# Changing an antibody Fv against 8-oxo-dGTP diphosphatase

The binder covers a surface of bacterial 8-oxo-dGTP diphosphatase built around a loop rich in glycine and tyrosine, with neighbouring loops, strands and an acidic stretch of helix alongside. All structures, and all gains, losses and neutral effects, are computational estimates rather than measurements.

Target sequence: MRSVRVSAAVIRDGDKILAAERGYGEYRGFWEFPGGKREEGESGEDAIIREIKEELGVTIETDGFIATIEHDYPDFHLIMDCYYAHVVEGVIKANEHMALRWISVDEIEGLEWLPADWKVLPFVREKAMHLEDSELNSEHIQKR

Starting Fv: VH: QITLKESGPTLVKPTQTLTLTCTVSGFSLTDYSVHWIRQPPGKALEWLGVINLIGIPFYNAAFMSRLTITKDNSKNQVVLTMNNMDPVDTATYYCARLQFIIDSFAYWGQGTLVTVSS VL: DIQMTQSPSSLSASVGDRVTITCKASQDVKIALAWYQQKPGKAPKLLIYDASKRATGVPDRFSGSGYGTDFTFTISSLQPEDIATYFCQQKKFSQLTFGQGTKLEIK

Structure prediction before any mutation:
């Protein structure tokens, strides 16, 4: 089975993350974290910065690696490297997607995600819960 | 082997509704979307729309008020319905499928010519 | 919608000739462009995808190039069986559009 390696960005703005609705291909109408194929000799972070500029018209900086997601589609094996990111320049535009949505972590399960992207959601949710728990515990300890 | 085949009437009168069926084999409609594309005689191909893996249709904006695409996964059938036919809708109608990864139409039906005339 | 304009609209060439057809997109489509061959009375056949990559089983004499808005399709040595209409198609935007075609005849 042929393998395809892609990079994806979980772009954050405060407590919101950016979801994008695919406008073409087998999964038209499904939601994804924007990204694309890595080019030869390109790092995963460089690939996602390039892809986001093309797809959304903005410059991002990466804020850390999330995970590598693997998934078997009918015709190929997907390897997807996922990064947190934020916008440093420009205004987001849907150059390729049918729609874009800023969503909270509470809203992520309300979208019809691509199968591989669905596997990213537990990591995103876990980080959000960890940050909340850490902040709450720190406040509790400080008051005592 | 992957195949697609269009079937339905070849002559329709103006204002009538066209219904075409695409019967597929060699793949599952739960794994691949099927598109409808037409070609008026001597003219460019026109993309009409697609029905996705979970049964959500997407239409070319120019035709969306007149189009319905549905499917029956168990029968391997995708159905195009186009209301209020006009002589300018005379065309060869194709169903087609992308090849995944390359995202280009590698699989086409043979097409069916539909003539709209009195 | 993105308009795809081909040039020339028709072309006559001899067996063995190099044939070049161009396609211009009204907006930047990067490499999201395919070329198809359509023989009379037949369904289209995919030849080139992603601007320059040959589909499986397509002879080496067929090639494509370009980026952005300007694309070229070439037959390096025309064969008798290459009589067909050739057209481009963009897949960058959700409203898929096709070029009007170039009819190729052999003298």
């Amino acid at each position: 089975m042929r393998s395809v390696r892609v990079s994806a960005a979980v772009i954050r703005d405060g407590d919101k993350i950016l979801a994008a609705e695919r406008g073409y291909g087998e999964y038209r109408g499904f939601w994804e974290f924007p990204g694309g194929k890595r080019e030869e000799g390109e790092s995963g972070e460089d690939a996602i910065i390039r892809e986001i500029k093309e797809e959304l018209g903005v410059t991002i900086e990466t804020d850390g690696f999330i995970a590598t997601i693997e998934h078997d589609y009918p015709d190929f094996h997907l390897i997807m490297d996922c990064y947190y990111a934020h916008v440093v320049e420009g205004v987001i535009k849907a150059n390729e997607h049918m729609a874009l949505r800023w969503i909270s972590v509470d809203e992520i399960e309300g979208l019809e995600w691509l199968p591989a992207d669905w596997k990213v959601l537990p990591f995103v949710r876990e980080k959000a819960m960890h940050l909340e728990d850490s902040e709450l515990n720190s406040e509790h300890i400080q008051k005592r | 082997q992957i195949t697609l085949k269009e079937s339905g009437p070849t002559l329709v009168k103006p204002t009538q509704t066209l219904t075409l069926t695409c019967t597929v084999s060699g793949f599952s409609l739960t794994d691949y979307s099927v598109h409808w594309i037409r070609q008026p005689p001597g003219k460019a191909l026109e993309w009409l729309g697609v029905i996705n893996l979970i049964g959500i249709p997407f239409y070319n904006a120019a035709f969306m008020s007149r189009l319905t695409i549905t499917k029956d996964n168990s029968k391997n059938q995708v159905v195009l319905t186009m209301n209020n036919m006009d002589p300018v809708d005379t065309a060869t109608y194709y169903c087609a499928r992308l090849q995944f990864i390359i995202d280009s139409f590698a699989y086409w039906g043979q097409g069916t010519l539909v003539t709209v005339s009195s | 919608d993105i308009q795809m304009t081909q040039s020339p609209s028709s072309l006559s060439a001899s067996v063995g000739d190099r044939v070049t057809i161009t396609c211009k997109a009204s907006q930047d489509v990067k490499i999201a462009l395919a070329w198809y061959q359509q023989k009379p009375g037949k369904a289209p056949k995919l030849l080139i995808y992603d601007a320059s990559k040959r589909a499986t089983g397509v002879p080496d004499r067929f090639s494509g190039s370009g980026y952005g808005t300007d694309f070229t399709f070439t037959i390096s040595s025309l064969q008798p069986e290459d009589i067909a209409t050739y057209f481009c198609q963009q897949k960058k935007f959700s409203q898929l559009t096709f070029g009007q075609g170039t009819k190729l005849e052999i003298k």

Numbering is sequential along each chain. Binder residues are labelled heavy or light, and each variant is made from the incumbent, the best design so far.

## Light L96W

The binder with light L96W is predicted to bind far less avidly than the starting design. Light Leu96, in CDR-L3, rests against target Tyr24. With tryptophan there is no reliable model of the complex, perhaps because the indole needs more room than this spot offers. Leucine stays.

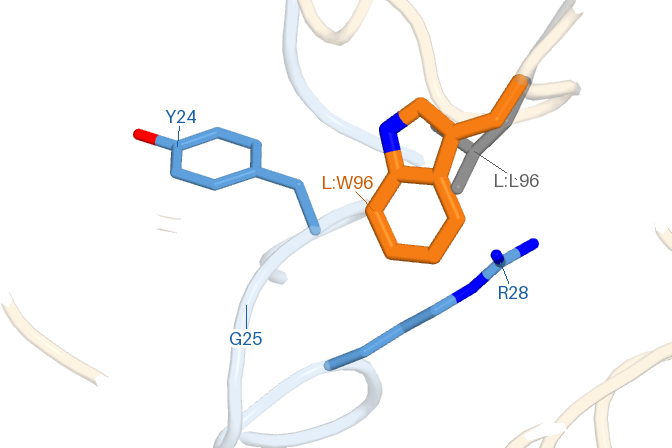
Light L96W near target Tyr24, Gly25 and Arg28, with the old side chain gray, the new one orange and target residues blue. Throughout, dashed lines are the polar contacts of just the one model drawn; the discussion ignores those that don't recur across predictions.

## Heavy F100R + I101F

My prediction is that heavy F100R + I101F greatly weakens binding. In CDR-H3, heavy Phe100 lies among target Tyr27, Tyr73 and Phe76, while heavy Ile101 meets target Arg2, Val4 and Phe76. The variant cannot be placed with confidence and is dropped. A charge among those rings may be costly, but neither change is isolated.

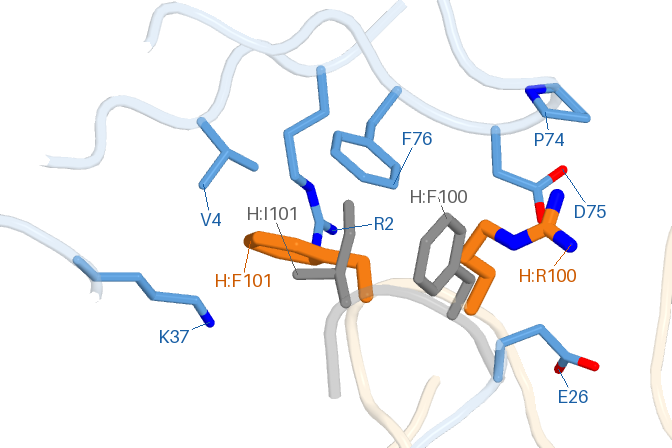
Heavy F100R + I101F near target Arg2, Val4, Glu26, Asp75 and Phe76.

## Heavy Y32V + I54R + L98F + light L96I

In this variant, predicted recognition of the target is much poorer than in the incumbent. Heavy Tyr32 normally hydrogen-bonds to target Asp75, which a valine side chain cannot do. Heavy Ile54 touches target Phe30 and Glu112, and both replaced leucines meet target Tyr24. No dependable structure emerges to apportion blame, and the incumbent stands.

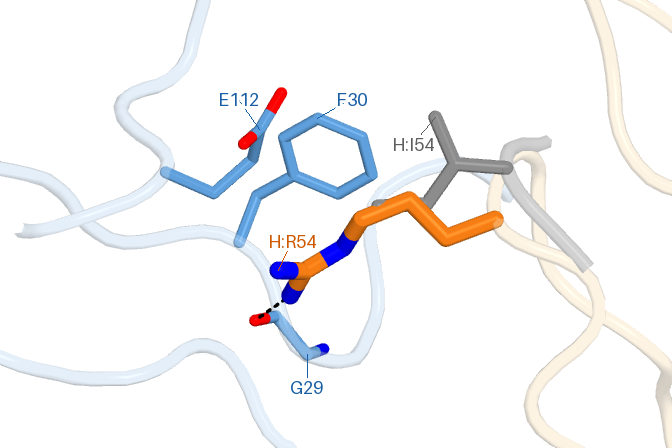
Heavy I54R near target Gly29, Phe30 and Glu112.

## Heavy Y32F + N52P

In the model, heavy Y32F + N52P renders the binder far less sticky toward the target. Phenylalanine lacks the hydroxyl that heavy Tyr32 offers target Asp75, and proline lacks the amide that heavy Asn52 offers the backbone of target Arg28. Losing both hydrogen bonds could explain why the variant finds no convincing position. Neither change is kept.

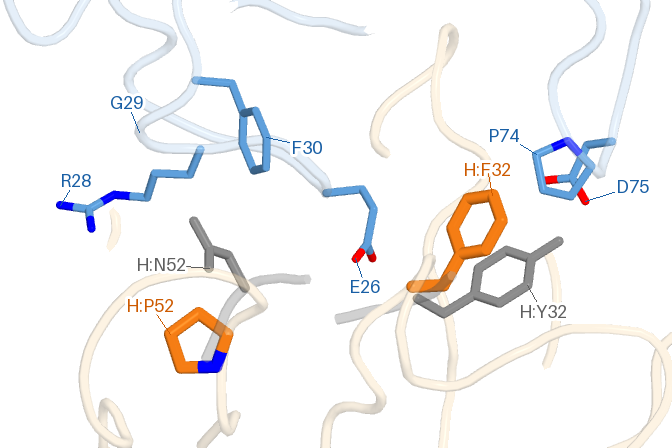
Heavy Y32F + N52P near target Glu26, Arg28, Pro74 and Asp75.

## Light L96P

The sequence containing light L96P is computed to bind more loosely. The leucine's contact with target Tyr24 disappears, and proline makes no lasting replacement. Taken with the tryptophan result, this suggests a need for enough reach without excess bulk, so leucine remains.

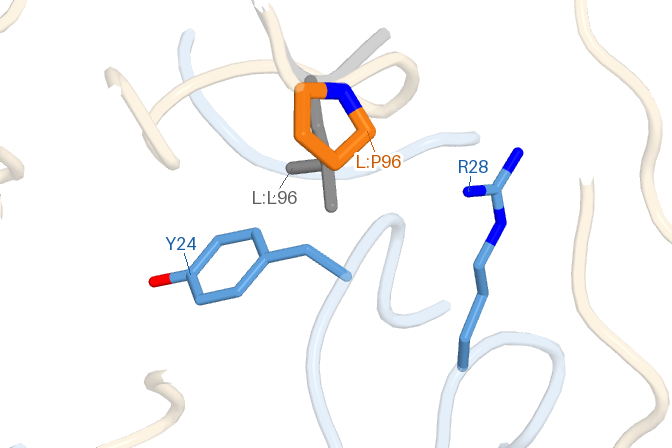
Light L96P near target Tyr24 and Arg28.

## Heavy F100Q + light K30R

For this variant, we'd expect binding to be stronger than the incumbent's. Heavy Gln100 keeps contact with target Glu26 and Asp75 but gives up aromatic packing. In CDR-L1, light Lys30 simply lies against target Glu54, whereas arginine adds salt bridges to target Glu54 and Glu96. Its broad guanidinium group plausibly suits these clustered acids, though either change could drive the gain. Both are carried forward.

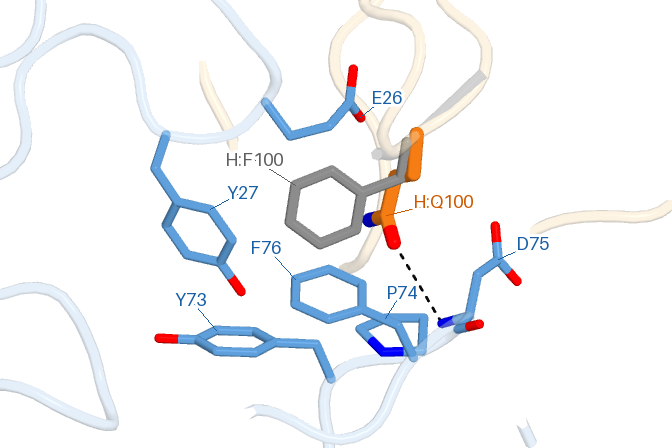
Heavy F100Q near target Glu26, Tyr27, Tyr73, Asp75 and Phe76.

## Light K92R

By prediction, the binder with light K92R should bind more avidly than the incumbent. At this CDR-L3 position, lysine only leans on target Glu96. Arginine adds a salt bridge to it and a hydrogen bond to the backbone of target Glu54, while light Arg30 gains a bridge to target Glu51. Since the charge is unchanged, reach and hydrogen-bonding geometry are the likely reasons. This becomes the incumbent.

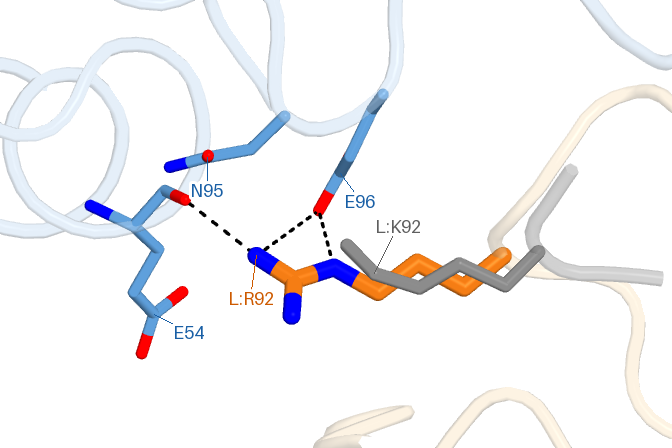
Light K92R near target Glu54, Asn95 and Glu96.

## Heavy D31E + Q99N

My guess from the modelling is that heavy D31E + Q99N leaves binding about unchanged. Either acid at heavy 31 touches target Pro74, and neither amide at heavy 99 holds a steady contact. Nearby, hydrogen bonds to target Glu26 appear as one to the backbone of target Asp75 goes, possibly an even trade. The pair is not adopted.

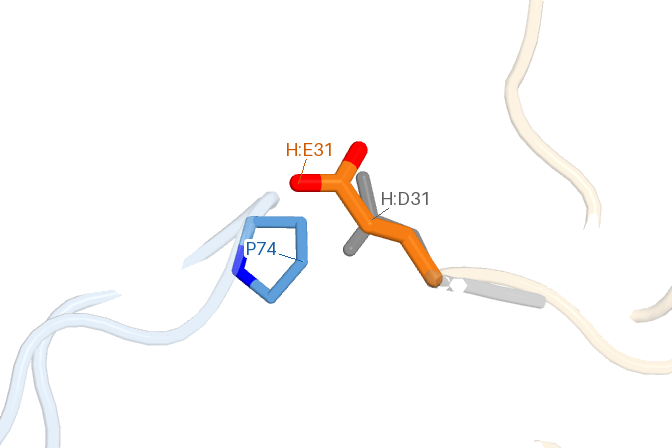
Heavy D31E beside target Pro74.

## Heavy S33A + I101F

With heavy S33A + I101F, predicted recognition is poorer than in the incumbent. Heavy Ala33 keeps its main-chain hydrogen bond to target Glu26 but loses the serine hydroxyl's bond to that residue's backbone. Heavy Phe101 adds target Val4 to the existing contacts with Arg2 and Phe76. The missing hydroxyl may outweigh the added packing, although the changes are not separated. The incumbent stays.

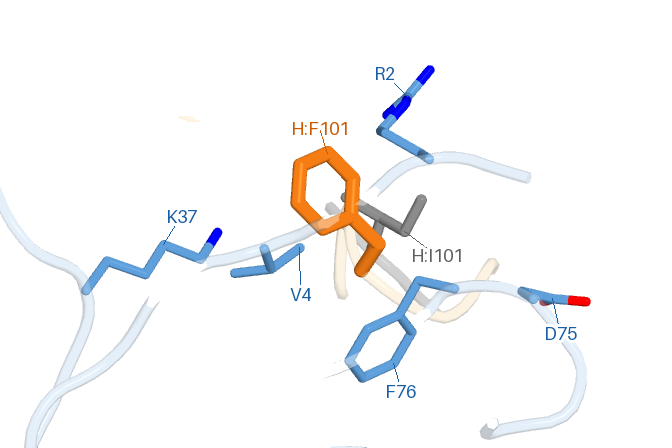
Heavy I101F near target Arg2, Val4, Asp75 and Phe76.

## Heavy D31E + I56K + Q99N + I101F

Together, these changes are predicted to make the binder stickier. In CDR-H2, heavy Ile56 has no stable partner, but lysine reaches target Glu21 to form a salt bridge. Heavy Phe101 spreads over target Arg2, Val4, Asp75 and Phe76. Heavy Glu31 stays on target Pro74, and heavy Asn99 only grazes target Asp75.

Heavy D31E + Q99N was neutral by itself, which points toward the lysine, the phenylalanine or the combination. All four changes enter the incumbent.

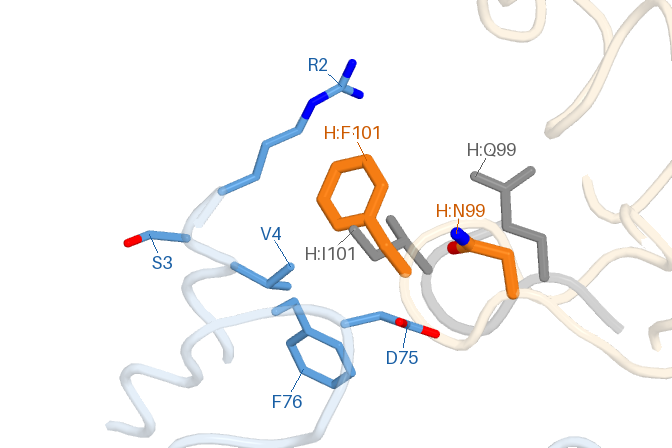
Heavy I101F + Q99N near target Arg2, Val4, Asp75 and Phe76.

## Heavy Y32K + S33R + L53D + K56R

This sequence is expected to bind far more loosely. In the incumbent, heavy Tyr32, Ser33 and Lys56 make polar links to target Asp75, Glu26 and Glu21 respectively, and heavy Leu53 covers target Tyr27 and Phe30. The variant yields no trustworthy complex and is discarded. Crowding at the small serine's position or a carboxylate against the rings could be responsible.

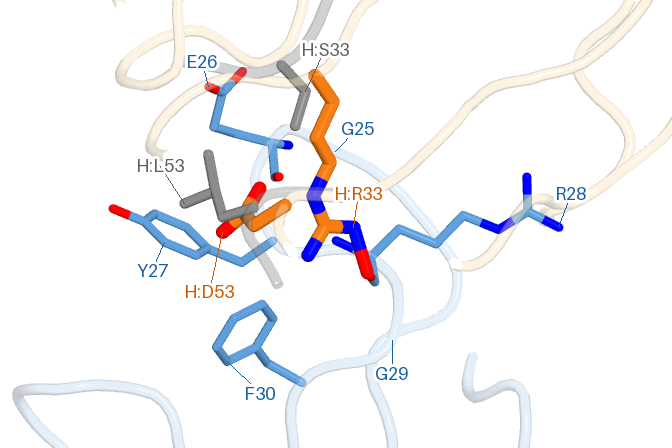
Heavy S33R + L53D near target Glu26, Tyr27, Arg28 and Phe30.

## Heavy F101M

For heavy F101M, we'd expect binding on par with the incumbent's. Methionine retains target Arg2, Val4 and Phe76 as neighbours and loses Asp75. A flexible hydrophobic chain apparently serves as well as a ring here, but phenylalanine stays.

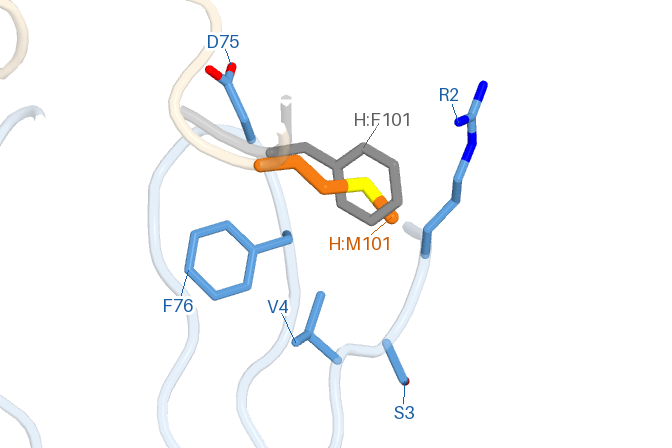
Heavy F101M near target Arg2, Val4, Asp75 and Phe76.

## Heavy N52P

The binder with heavy N52P should, by computation, bind far less avidly. The asparagine's hydrogen bond to the backbone of target Arg28 gives way to a glancing touch, and heavy Lys56 loses its salt bridge to target Glu21. Proline may therefore distort CDR-H2 as well as remove a polar group. The change is rejected, and could by itself account for the earlier heavy Y32F + N52P result.

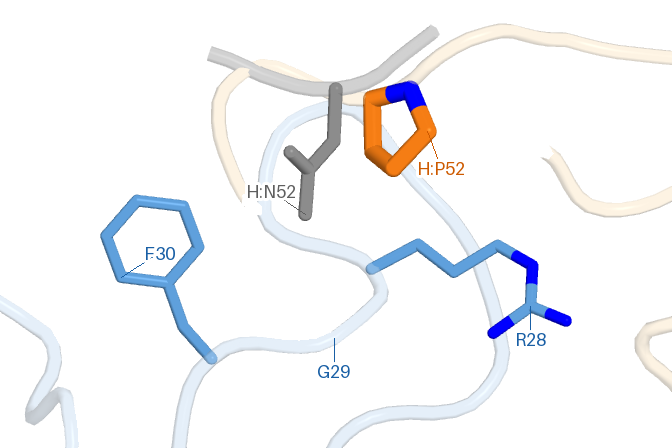
Heavy N52P near target Arg28, Gly29 and Phe30.

## Heavy F101L

My prediction is that heavy F101L leaves binding essentially unchanged. Leucine holds target Arg2 and Phe76 while releasing Val4 and Asp75. The retained contacts are common to phenylalanine, methionine and leucine, so they may be all this position needs. The incumbent is kept.

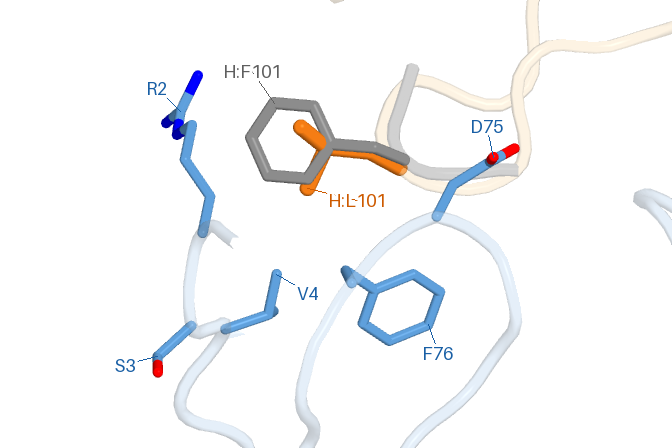
Heavy F101L near target Arg2, Val4, Asp75 and Phe76.

## Heavy F58W + L98Y + light R30F + L96F

In this variant, computed recognition is far poorer. Heavy Phe58, heavy Leu98 and light Leu96 all border the target stretch from Tyr24 to Gly29, and each becomes bulkier. Phenylalanine also cannot replace the salt bridges from light Arg30 to target Glu51, Glu54 and Glu96. Crowding and lost charge pairing are both plausible, but there is no reliable structure to decide between them. Nothing is carried forward.

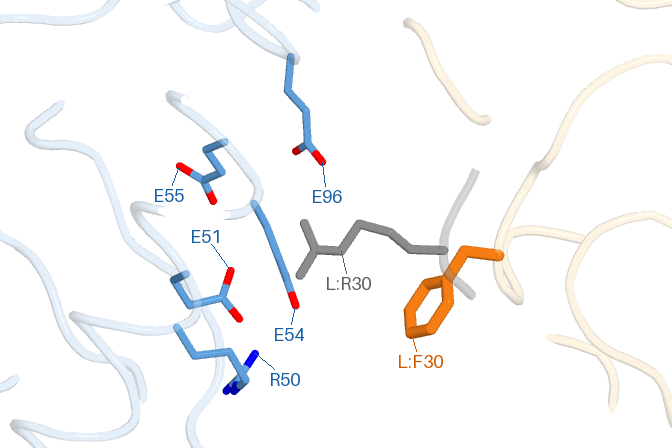
Light R30F near target Arg50, Glu51, Glu54 and Glu96.

## Heavy N52Q + Q100Y + D103L + light S94E

In the model, these changes render the binder much less sticky. The original residues engage target Gly23, Tyr24, Glu26 and Arg28, among others, but the variant sits elsewhere. Heavy Tyr100 now meets target Ile66 and Phe123, heavy Leu103 meets target Gly64 and Tyr84, and light Glu94 meets target Phe65. These contacts probably reflect loss of the original fit more than a useful second site. The incumbent stands.

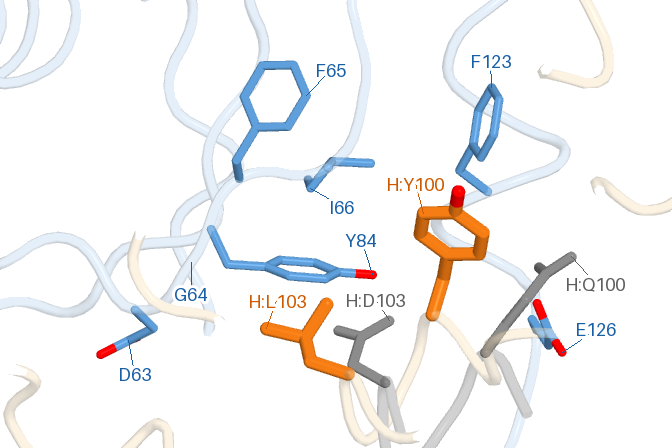
Heavy Q100Y + D103L near target Gly64, Ile66, Tyr84 and Phe123, with the old binder laid onto the new pose.

## Heavy S33D + light Y49K + S94D + L96I

The sequence containing these changes is predicted to bind much more loosely. Heavy Ser33 hydrogen-bonds to target Glu26, so aspartate would bring like charges together. Light Ser94 sits against target Gly23 and bonds through its backbone to target Arg28, possibly leaving little room. Light Tyr49 and Leu96 only brush the target. With no credible complex, the cause stays uncertain, and the variant is dropped.

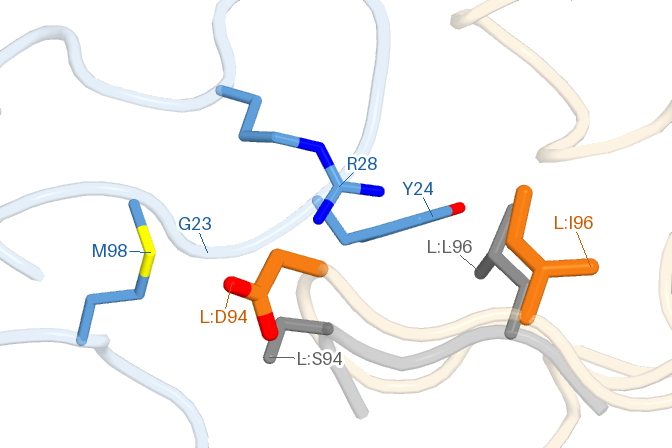
Light S94D + L96I near target Gly23, Tyr24, Arg28 and Met98, with the variant laid onto the earlier design's pose.

## The final design and what the target wants

The best design carries heavy D31E + I56K + Q99N + F100Q + I101F and light K30R + K92R. Its predicted binding is far better than the starting design's, and its interface is confidently modelled.

Final Fv: VH: QITLKESGPTLVKPTQTLTLTCTVSGFSLTEYSVHWIRQPPGKALEWLGVINLIGKPFYNAAFMSRLTITKDNSKNQVVLTMNNMDPVDTATYYCARLNQFIDSFAYWGQGTLVTVSS VL: DIQMTQSPSSLSASVGDRVTITCKASQDVRIALAWYQQKPGKAPKLLIYDASKRATGVPDRFSGSGYGTDFTFTISSLQPEDIATYFCQQKRFSQLTFGQGTKLEIK

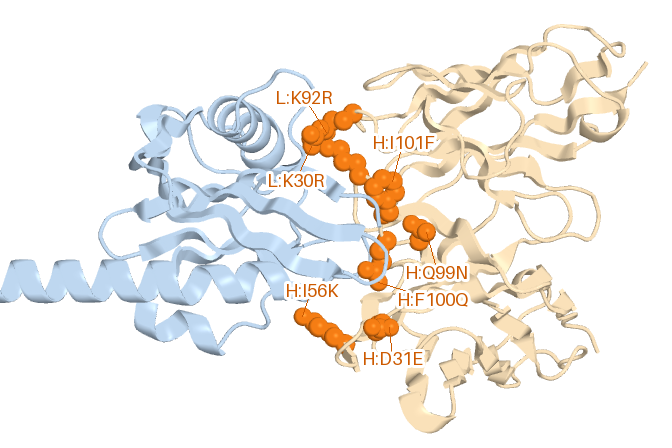
The final complex, with the target pale blue, the binder pale orange and side chains that differ from the start as orange spheres.

The predictions favor arginine at light 30 and 92, facing target Glu51, Glu54 and Glu96, with the clearest evidence at light 92. Lysine at heavy 56, opposite target Glu21, and glutamine at heavy 100 also fit, though their support comes only from combined changes. Heavy 101 accepts phenylalanine, methionine or leucine against target Arg2 and Phe76.

Along the target stretch from Gly23 to Phe30, the predictions favor keeping the existing fit: a hydrogen-bonding asparagine at heavy 52, leucine at light 96 and, less certainly, small serines at heavy 33 and light 94 and hydrophobic side chains at heavy 53, 54, 58 and 98. They argue against proline at heavy 52 or light 96, tryptophan at light 96, and combinations that press new bulk or charge against this central stretch.